A phenylalanine on a loop, with an aromatic ring on offer to any partner that comes close, is the landmark of this site. It belongs to a DUF5680 domain-containing protein from Bacillales, and the sequence here may be just one domain of it. Every structure and effect on binding described below is computed, not measured.

The target: MNGFKVDEFLDFLVEAKKLTYASVGDDFSEEPLLDGSIQLEYTRGSFYYRDIYFGTFFFSGLETVYSNGTPIWTMSYSGGVSKKYMDQTKVIYLFLQNALKSVTLDSPFRGPSTFSSQSFTYVNQCEGNYELFVGNEAVLENGENVYTLHYSGGLLVNTVSL

The starting design, an 85-residue minibinder: MNIEEFREYVKNATPEQRKEIEDFVANNQGKIYEVLQEPDEELLELLYRRVKEKFGVDSDEDAYEALKLFNRIFEWMMRKILPGR

Predicted complex (target, then binder):
Amino acid sequence: MNGFKVDEFLDFLVEAKKLTYASVGDDFSEEPLLDGSIQLEYTRGSFYYRDIYFGTFFFSGLETVYSNGTPIWTMSYSGGVSKKYMDQTKVIYLFLQNALKSVTLDSPFRGPSTFSSQSFTYVNQCEGNYELFVGNEAVLENGENVYTLHYSGGLLVNTVSL
Amino acid sequence: MNIEEFREYVKNATPEQRKEIEDFVANNQGKIYEVLQEPDEELLELLYRRVKEKFGVDSDEDAYEALKLFNRIFEWMMRKILPGR
């Protein structure tokens, strides 16, 4: 049986994303799956999550959720800090991390539609849902764009109403 | 210190020393990234001076090796805070 319950999938996805924030390798990643890549992984029950990406200032990657070894959902993304603000990358990414911690089940792919702290503002716009979506997020510092990311994804399998 | 001593200093850094290393890396990482991709004599000389002054590294050769180590430290720092997808 290749079915899965949407609520269980969404719970797993949110949990995986939260825990990969908190799961900090004290050393290098396990052997990279692709030359020059880094991956973050999480398993619970029949679900397996992997985020594989390249880069730091500018980065690109792919998240995948598997159910019983079959890929069922993906999200691709690319983005990074503005070239003008590369020396502020740590501060920008720390703010972004805090914004993403404010995620809700209503917006499970990235962060909330908006989040502000001090001089930074996070914005996120997404069209669609877990079945098929496209979105973008940005960080503004005093109204100037210092970070941008685009993302898209959806289900890889046909789900029957459960 | 030479590069081998510097690697040991980094490995055995106290929490306070680790913060100093990470702050230096964060404040200079854009420049470090650029010179390691495309050498620039003036920018390299600036970075060598900063490394020597901050950490007591002996030579330009040792400072260059330290820049490579800082690039790897930055990658590790970003793994801790780079938002998951």

In the starting model, the binder's second helix lies against that phenylalanine, F57, and the target's M86 and D87. Its fourth helix meets the target helix bearing K90, Y93 and L94, and its tail, residues 82 to 85, reaches toward the target's Y21, Y53 and R110. Each round makes substitutions in the incumbent, the best design so far, and compares the variant with it.

The first round combines E22W, Y33W, G84Y and R85F. The binder's E22 has no steady contact, and its Y33 rests on the target's F57 and M86. In the tail, G84 makes a backbone hydrogen bond to the target's R110, and R85 lies against the target's D51. The short version: likely worse binding, so the starting design stays. The variant has no reliable placement on the target. Every substitution brings in a large aromatic group, so crowding is plausible, but no single one can be blamed.

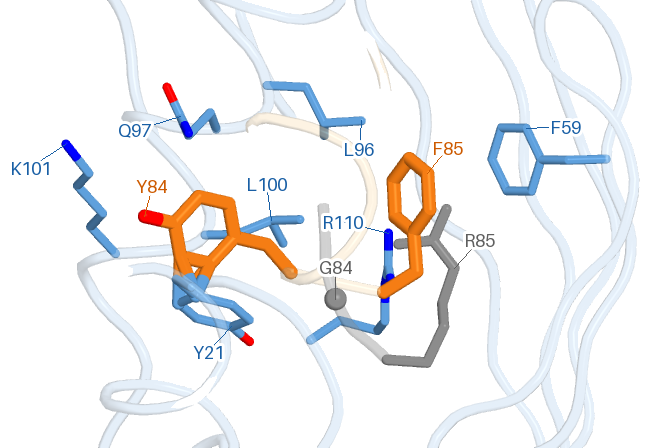
R85F and G84Y near the target's Y21, F59 and R110, with old side chains gray, new ones orange and target residues blue. The close-ups each come from a single predicted structure, whose polar contacts are dashed; only those that persist from model to model count as bonds in the text.

Round two tries I81V in the fourth helix, where the isoleucine nestles against the target's K90, Y93 and L94. With I81V in place, the binder is predicted to underperform the incumbent, and no dependable pose emerges. Valine keeps the branching but is one carbon shorter, which suggests that this nonpolar patch needs isoleucine's full reach.

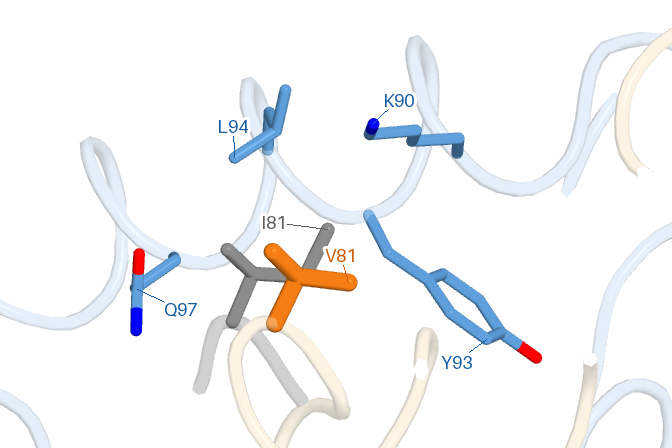
I81V with the target's K90, Y93, L94 and Q97.

Round three makes Q29S in the second helix, where the glutamine leans on the target's F57. The substitution is predicted to make the binder bind far better, and this variant becomes the incumbent. Serine still touches F57 and adds a hydrogen bond to the backbone of the target's M86. Farther away, the binder's I81 and L82 gain backbone hydrogen bonds to the target's Q97 and Y53, though some packing on its V24 and Y53 goes. A short polar side chain probably lets the helix sit close while satisfying a backbone group.

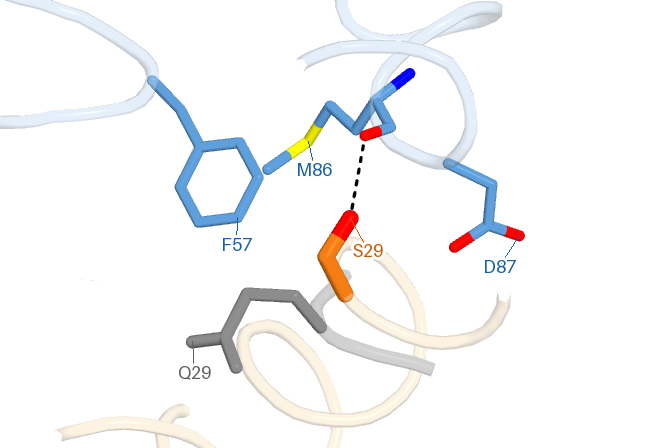
Q29S with the target's F57, M86 and D87.

Round four turns to W76Y, at a fourth-helix tryptophan that touches the target's D26. The modelled association seems to hold, and the incumbent is kept. Tyrosine makes no steady contact, while the binder's R85 gains a backbone hydrogen bond to the target's Y21. The contact with D26 appears dispensable.

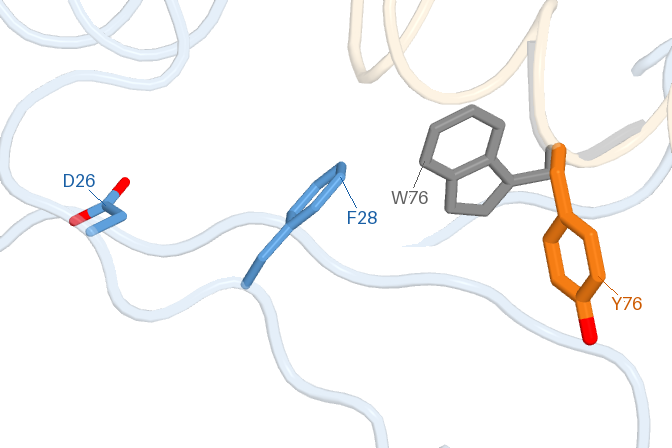
W76Y with the target's D26 and F28.

Round five tests Q37T, at a second-helix position with no lasting target contact. Relative to the incumbent, it leaves the predicted association about where it was, and it is not adopted. Threonine also stays clear of the target, which probably explains the indifference.

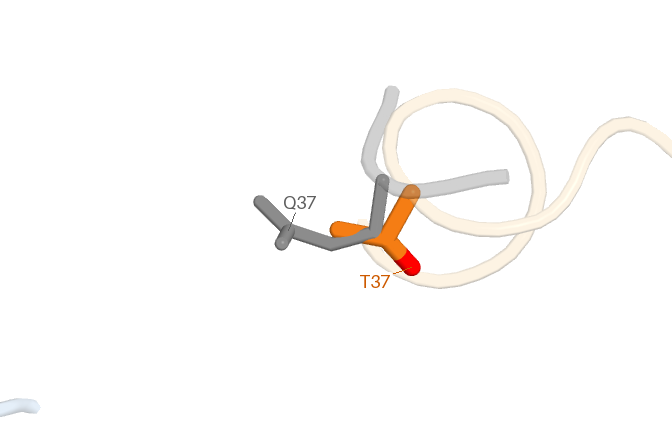
Q37T, with no target residue close enough to be drawn.

Round six, Y33F, removes the hydroxyl from the binder ring that lies on the target's F57 and M86. The variant is likely on par with the incumbent, which stays. Phenylalanine keeps the same partners, so the ring seems to do the work against these nonpolar side chains.

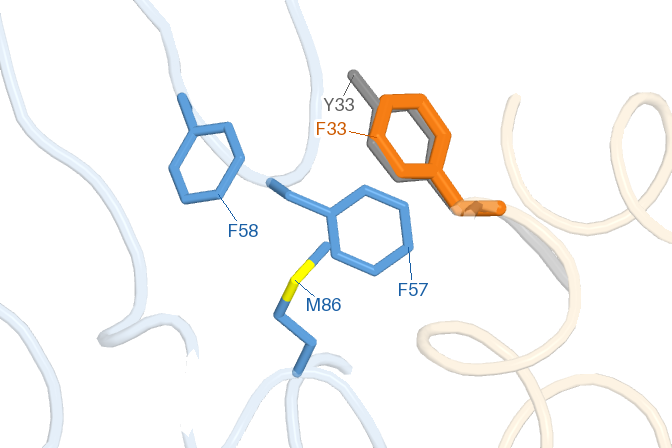
Y33F with the target's F57, F58 and M86.

Round seven groups D23E, K31R, L82I and R85K. The binder's D23 grazes the target's K90, and its K31 forms a salt bridge and a backbone hydrogen bond with the target's D87. Its L82 packs against the target's F59 and Y93 and hydrogen-bonds through its backbone to Y53. Its R85 makes backbone hydrogen bonds to the target's K17, D51 and E63 and lies against Y77, L100 and the like-charged R110.

In short, binding is likely far worse, and the set is dropped. The new R31 preserves the links to D87, but E23 has no steady partner, I82 loses F59 and the hydrogen bond, and K85 touches only the target's L40. The disrupted tail is a reasonable suspect, although no substitution is isolated. Similar side chains need not be interchangeable.

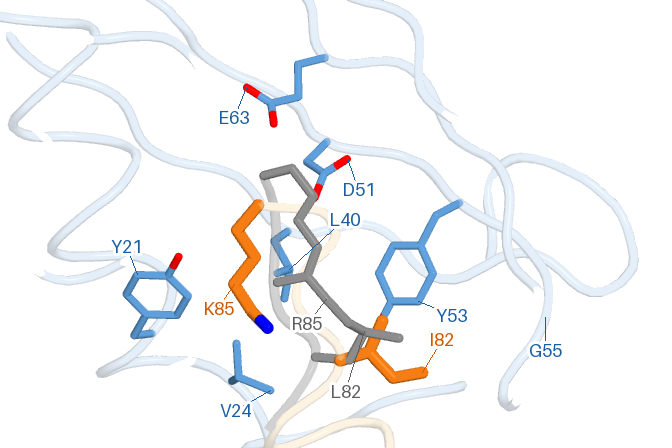
R85K and L82I with the target's L40, D51, Y53 and E63.

Round eight returns to the fourth helix with I81K. The isoleucine now packs against the target's K90, Y93, L94 and Q97, with a backbone hydrogen bond to Q97. With I81K in place, the binder is predicted to fall far short of the incumbent. Lysine keeps the hydrogen bond but none of the packing, and the binder's L82 loses its hold on the target's Y53 and F59. Together with the valine result, this points to a need for a nonpolar side chain that fills the patch.

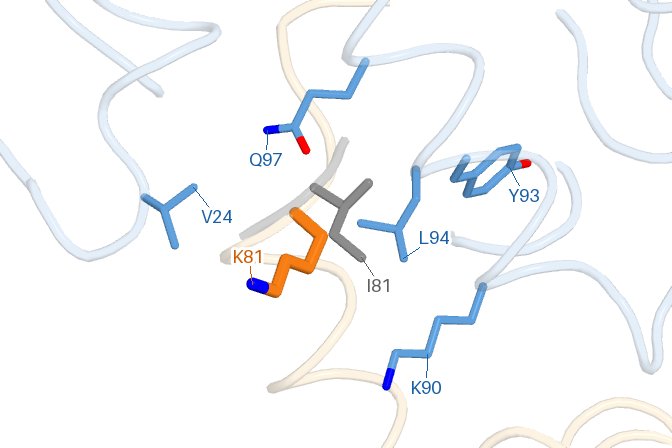
I81K with the target's K90, Y93, L94 and Q97.

Round nine tries F74Y, at a fourth-helix ring set against the target's T56, F57 and T89. The prediction is a binder that binds far worse, with no convincing pose. The added hydroxyl may lack room, or may be buried without a hydrogen-bond partner. Phenylalanine and tyrosine appear equivalent at binder position 33, but not here.

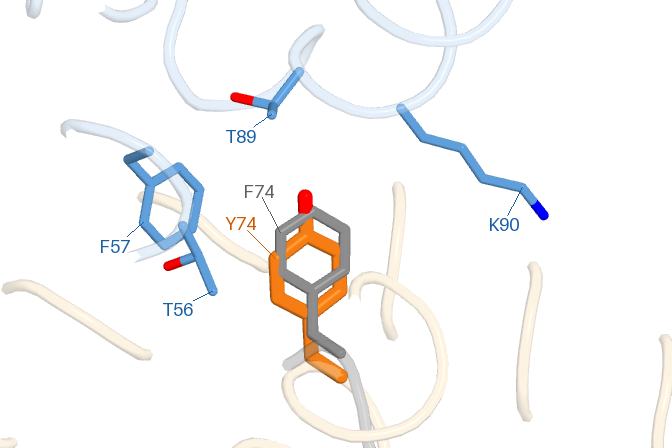
F74Y with the target's T56, F57, T89 and K90.

Round ten makes S29I, replacing the serine that touches the target's F57 and hydrogen-bonds to the backbone of M86. The modelled association seems to deteriorate sharply, so serine stays. Isoleucine still meets F57 and makes a backbone hydrogen bond to the target's D87, but the bond to M86 is gone, as are those from the binder's I81 and L82 to the target's Q97 and Y53. Since glutamine also does far worse than serine, the position seems to want small size along with a well-placed hydrogen bond.

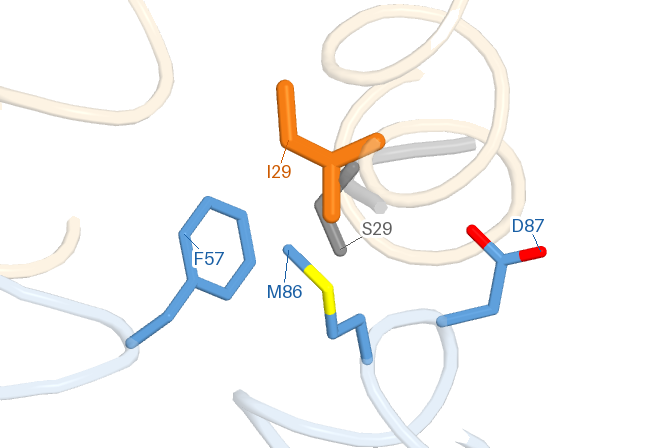
S29I with the target's F57, M86 and D87.

Round eleven combines K19E, Y33F, Q37T and W76Y. The binder's K19 and Q37 have no steady contacts, its Y33 rests on the target's F57 and M86, and its W76 touches the target's D26. Relative to the incumbent, the combination strengthens the predicted association, and all four substitutions are carried forward.

F33 keeps the same partners, while E19, T37 and Y76 make no steady contact. Elsewhere, the binder's M78 gains the target's T89, its L82 trades F59 for Q97, and its P83 takes over the backbone hydrogen bond to Y53. Three of the substitutions were neutral alone, yet K19E was never tested alone and cannot take the credit. Small effects may add up, but the contacts do not settle the cause.

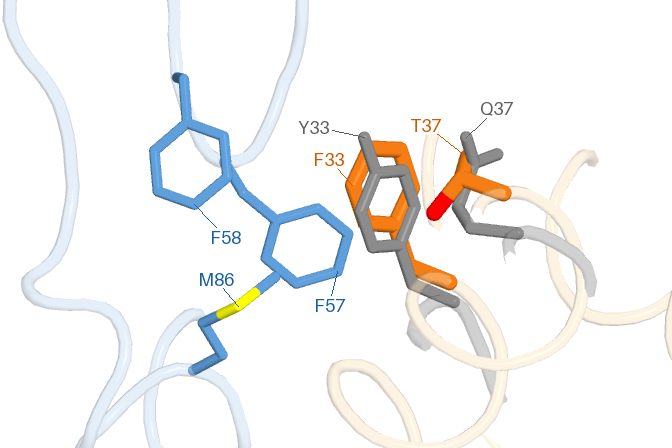
Y33F and Q37T, with the target's F57, F58 and M86.

Round twelve tests E75L, at a fourth-helix glutamate that only brushes the target's T56. The variant is likely a far looser binder than the incumbent. Leucine does pack against T56, but the binder's M78 loses the target's T89 and Y93, and its L82 loses L96. The new contact may come at the price of unseating more useful ones.

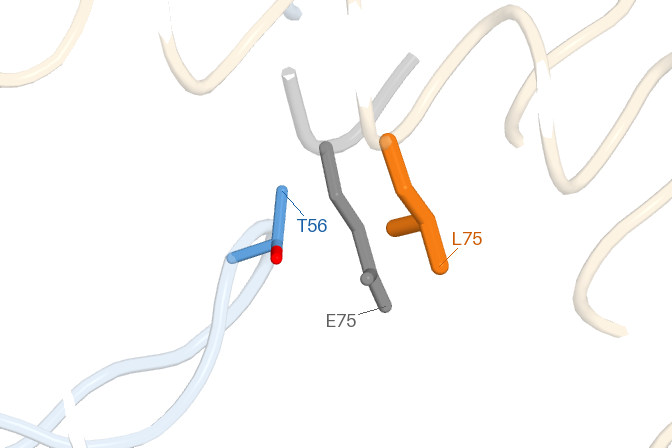
E75L with the target's T56.

Round thirteen makes P83I in the tail. The proline sits against the target's Y21, F28 and L40, with a backbone hydrogen bond to Y53. The short version: likely much worse binding, and the variant finds no reliable pose. Isoleucine is nonpolar too, so what matters is probably proline's compact ring and the restraint it puts on the backbone.

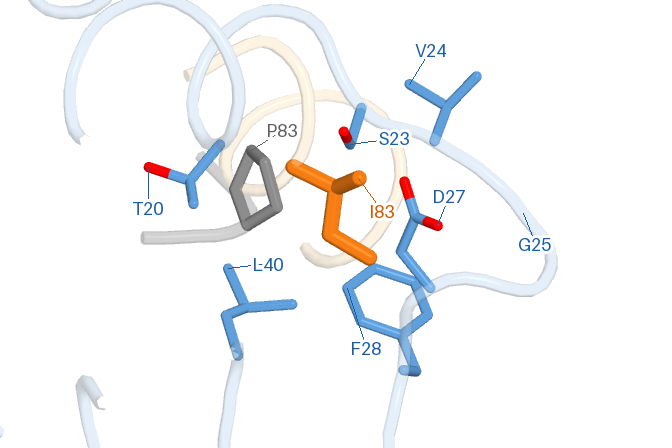
P83I, overlaid on the earlier design's pose, with the target's T20, V24, F28 and L40.

Round fourteen brings together A26V, N27R, F33A and P83K. The binder's A26 touches the target's K90, N27 skims its D87, F33 covers its F57 and M86, and P83 lies against its Y21, F28 and L40. With these in place, the binder is predicted to trail the incumbent by a wide margin, and its position on the target is uncertain. Losing the proline could be enough, given the previous round, but removing the ring at position 33 or enlarging the other two residues may also contribute.

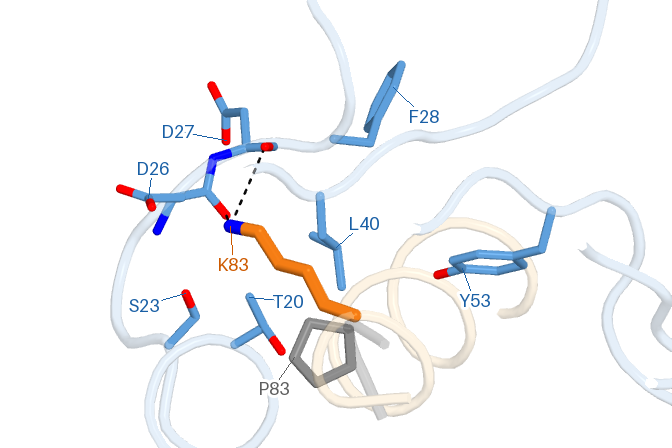
P83K with the target's S23, F28, L40 and Y53.

Round fifteen tries G30L, at the second-helix glycine whose backbone hydrogen-bonds to the target's D87. The substitution is expected to make the binder bind far worse. Leucine reaches the target's F57, M86 and D87, but the pose shifts. The binder's S29 loses its hold on those same residues, and its V10 and R72 meet the target's F28 and I38 instead. Glycine's lack of a side chain probably allows the helix its close approach.

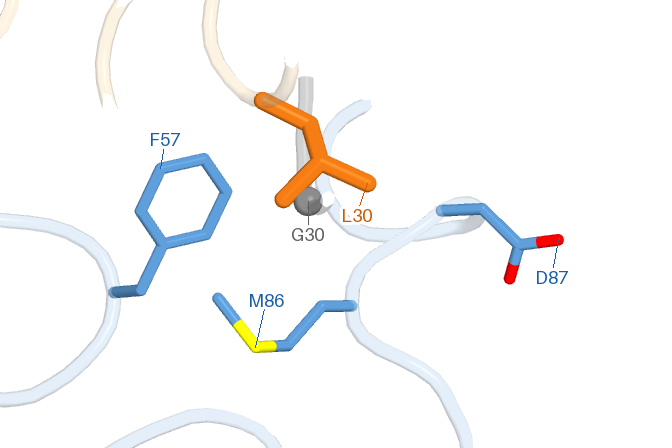
G30L with the target's F57, M86 and D87.

Round sixteen makes M78W, replacing a fourth-helix methionine tucked among the target's T56, T89, K90 and Y93. The computed association seems to deteriorate greatly, and no trustworthy pose remains. Methionine is slim and flexible, and the space it fills is probably too narrow for a rigid double ring.

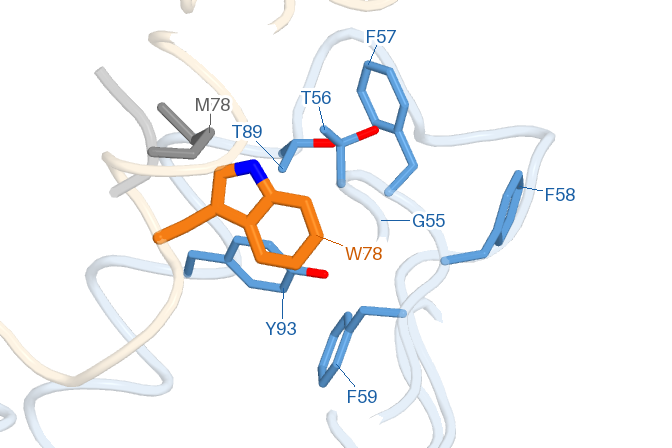
M78W with the target's T56, F57, T89 and Y93.

Round seventeen tests R79N, where the binder's arginine lies along the target's F28 and I38. Relative to the incumbent, the predicted association is essentially unaltered, so arginine is retained. Asparagine keeps F28, gives up I38 and hydrogen-bonds to the target's Y53. The exchange may simply balance out, and a positive charge appears unnecessary here.

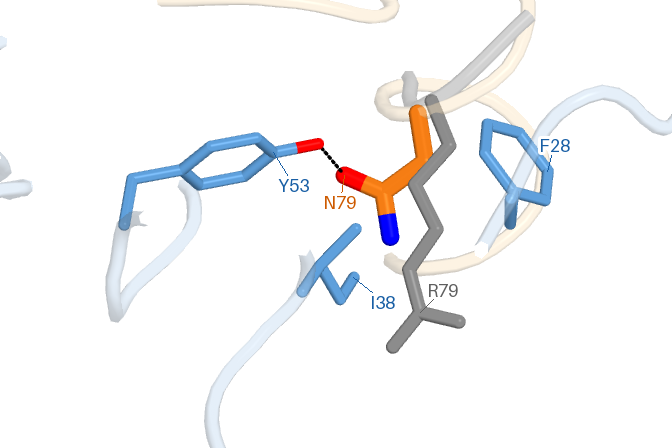
R79N with the target's F28, I38 and Y53.

Round eighteen combines N28P, K31R, F74H and I81V. The binder's N28 grazes the target's D87, and its K31 forms the salt bridge there. Its F74 rests on the target's T56, F57 and T89, and its I81 on K90, Y93, L94 and Q97. The variant is likely far looser than the incumbent and has no dependable pose. I81V was already unfavorable alone, histidine makes position 74 more polar, and proline may distort the second helix. Their separate shares are unknown.

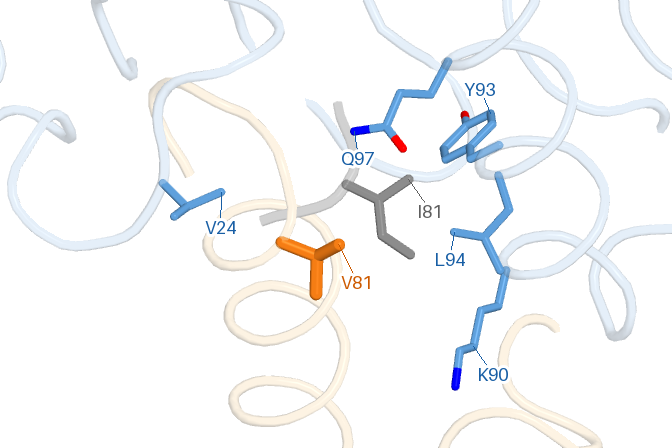
I81V, overlaid on the earlier design's pose, with the target's K90, Y93, L94 and Q97.

The best design overall is the incumbent from round eleven, carrying K19E, Q29S, Y33F, Q37T and W76Y. It is predicted to bind far better than the starting design, and its interface is modelled with confidence.

Its sequence: MNIEEFREYVKNATPEQREEIEDFVANNSGKIFEVLTEPDEELLELLYRRVKEKFGVDSDEDAYEALKLFNRIFEYMMRKILPGR

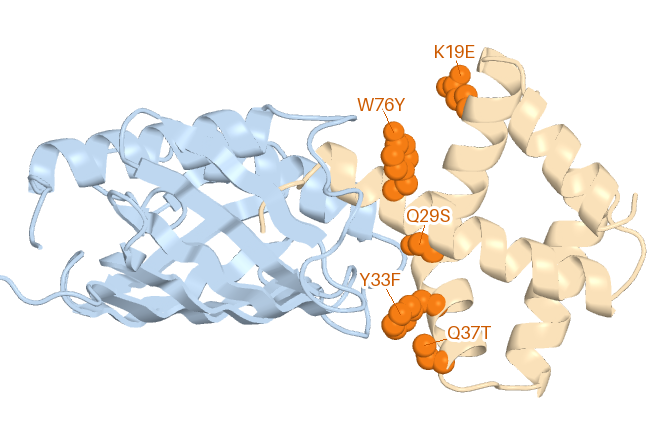
The whole final complex, with the target pale blue, the binder pale orange and the side chains that differ from the start as orange spheres.

Against this target, the predictions favor a helix that sits close to F57, M86 and D87. On the binder, that means serine at position 29 to hydrogen-bond with the target's backbone, glycine at 30, and phenylalanine or tyrosine at 33. The binder's K31 keeps a salt bridge to the target's D87, though its value is never tested alone.

Along the target's T56, T89, K90, Y93 and L94, the predictions favor closely fitted nonpolar side chains: the binder's F74, M78 and I81. In the tail, they favor proline at 83 against the target's Y21, F28 and L40, and, on weaker evidence, keeping L82 and R85. Binder positions 37, 76 and 79 tolerate the alternatives tried. The changes to avoid are added bulk at 29, 30 or 78, a polar group on the ring at 74, a shorter or charged residue at 81, leucine at 75, and loss of the tail's proline.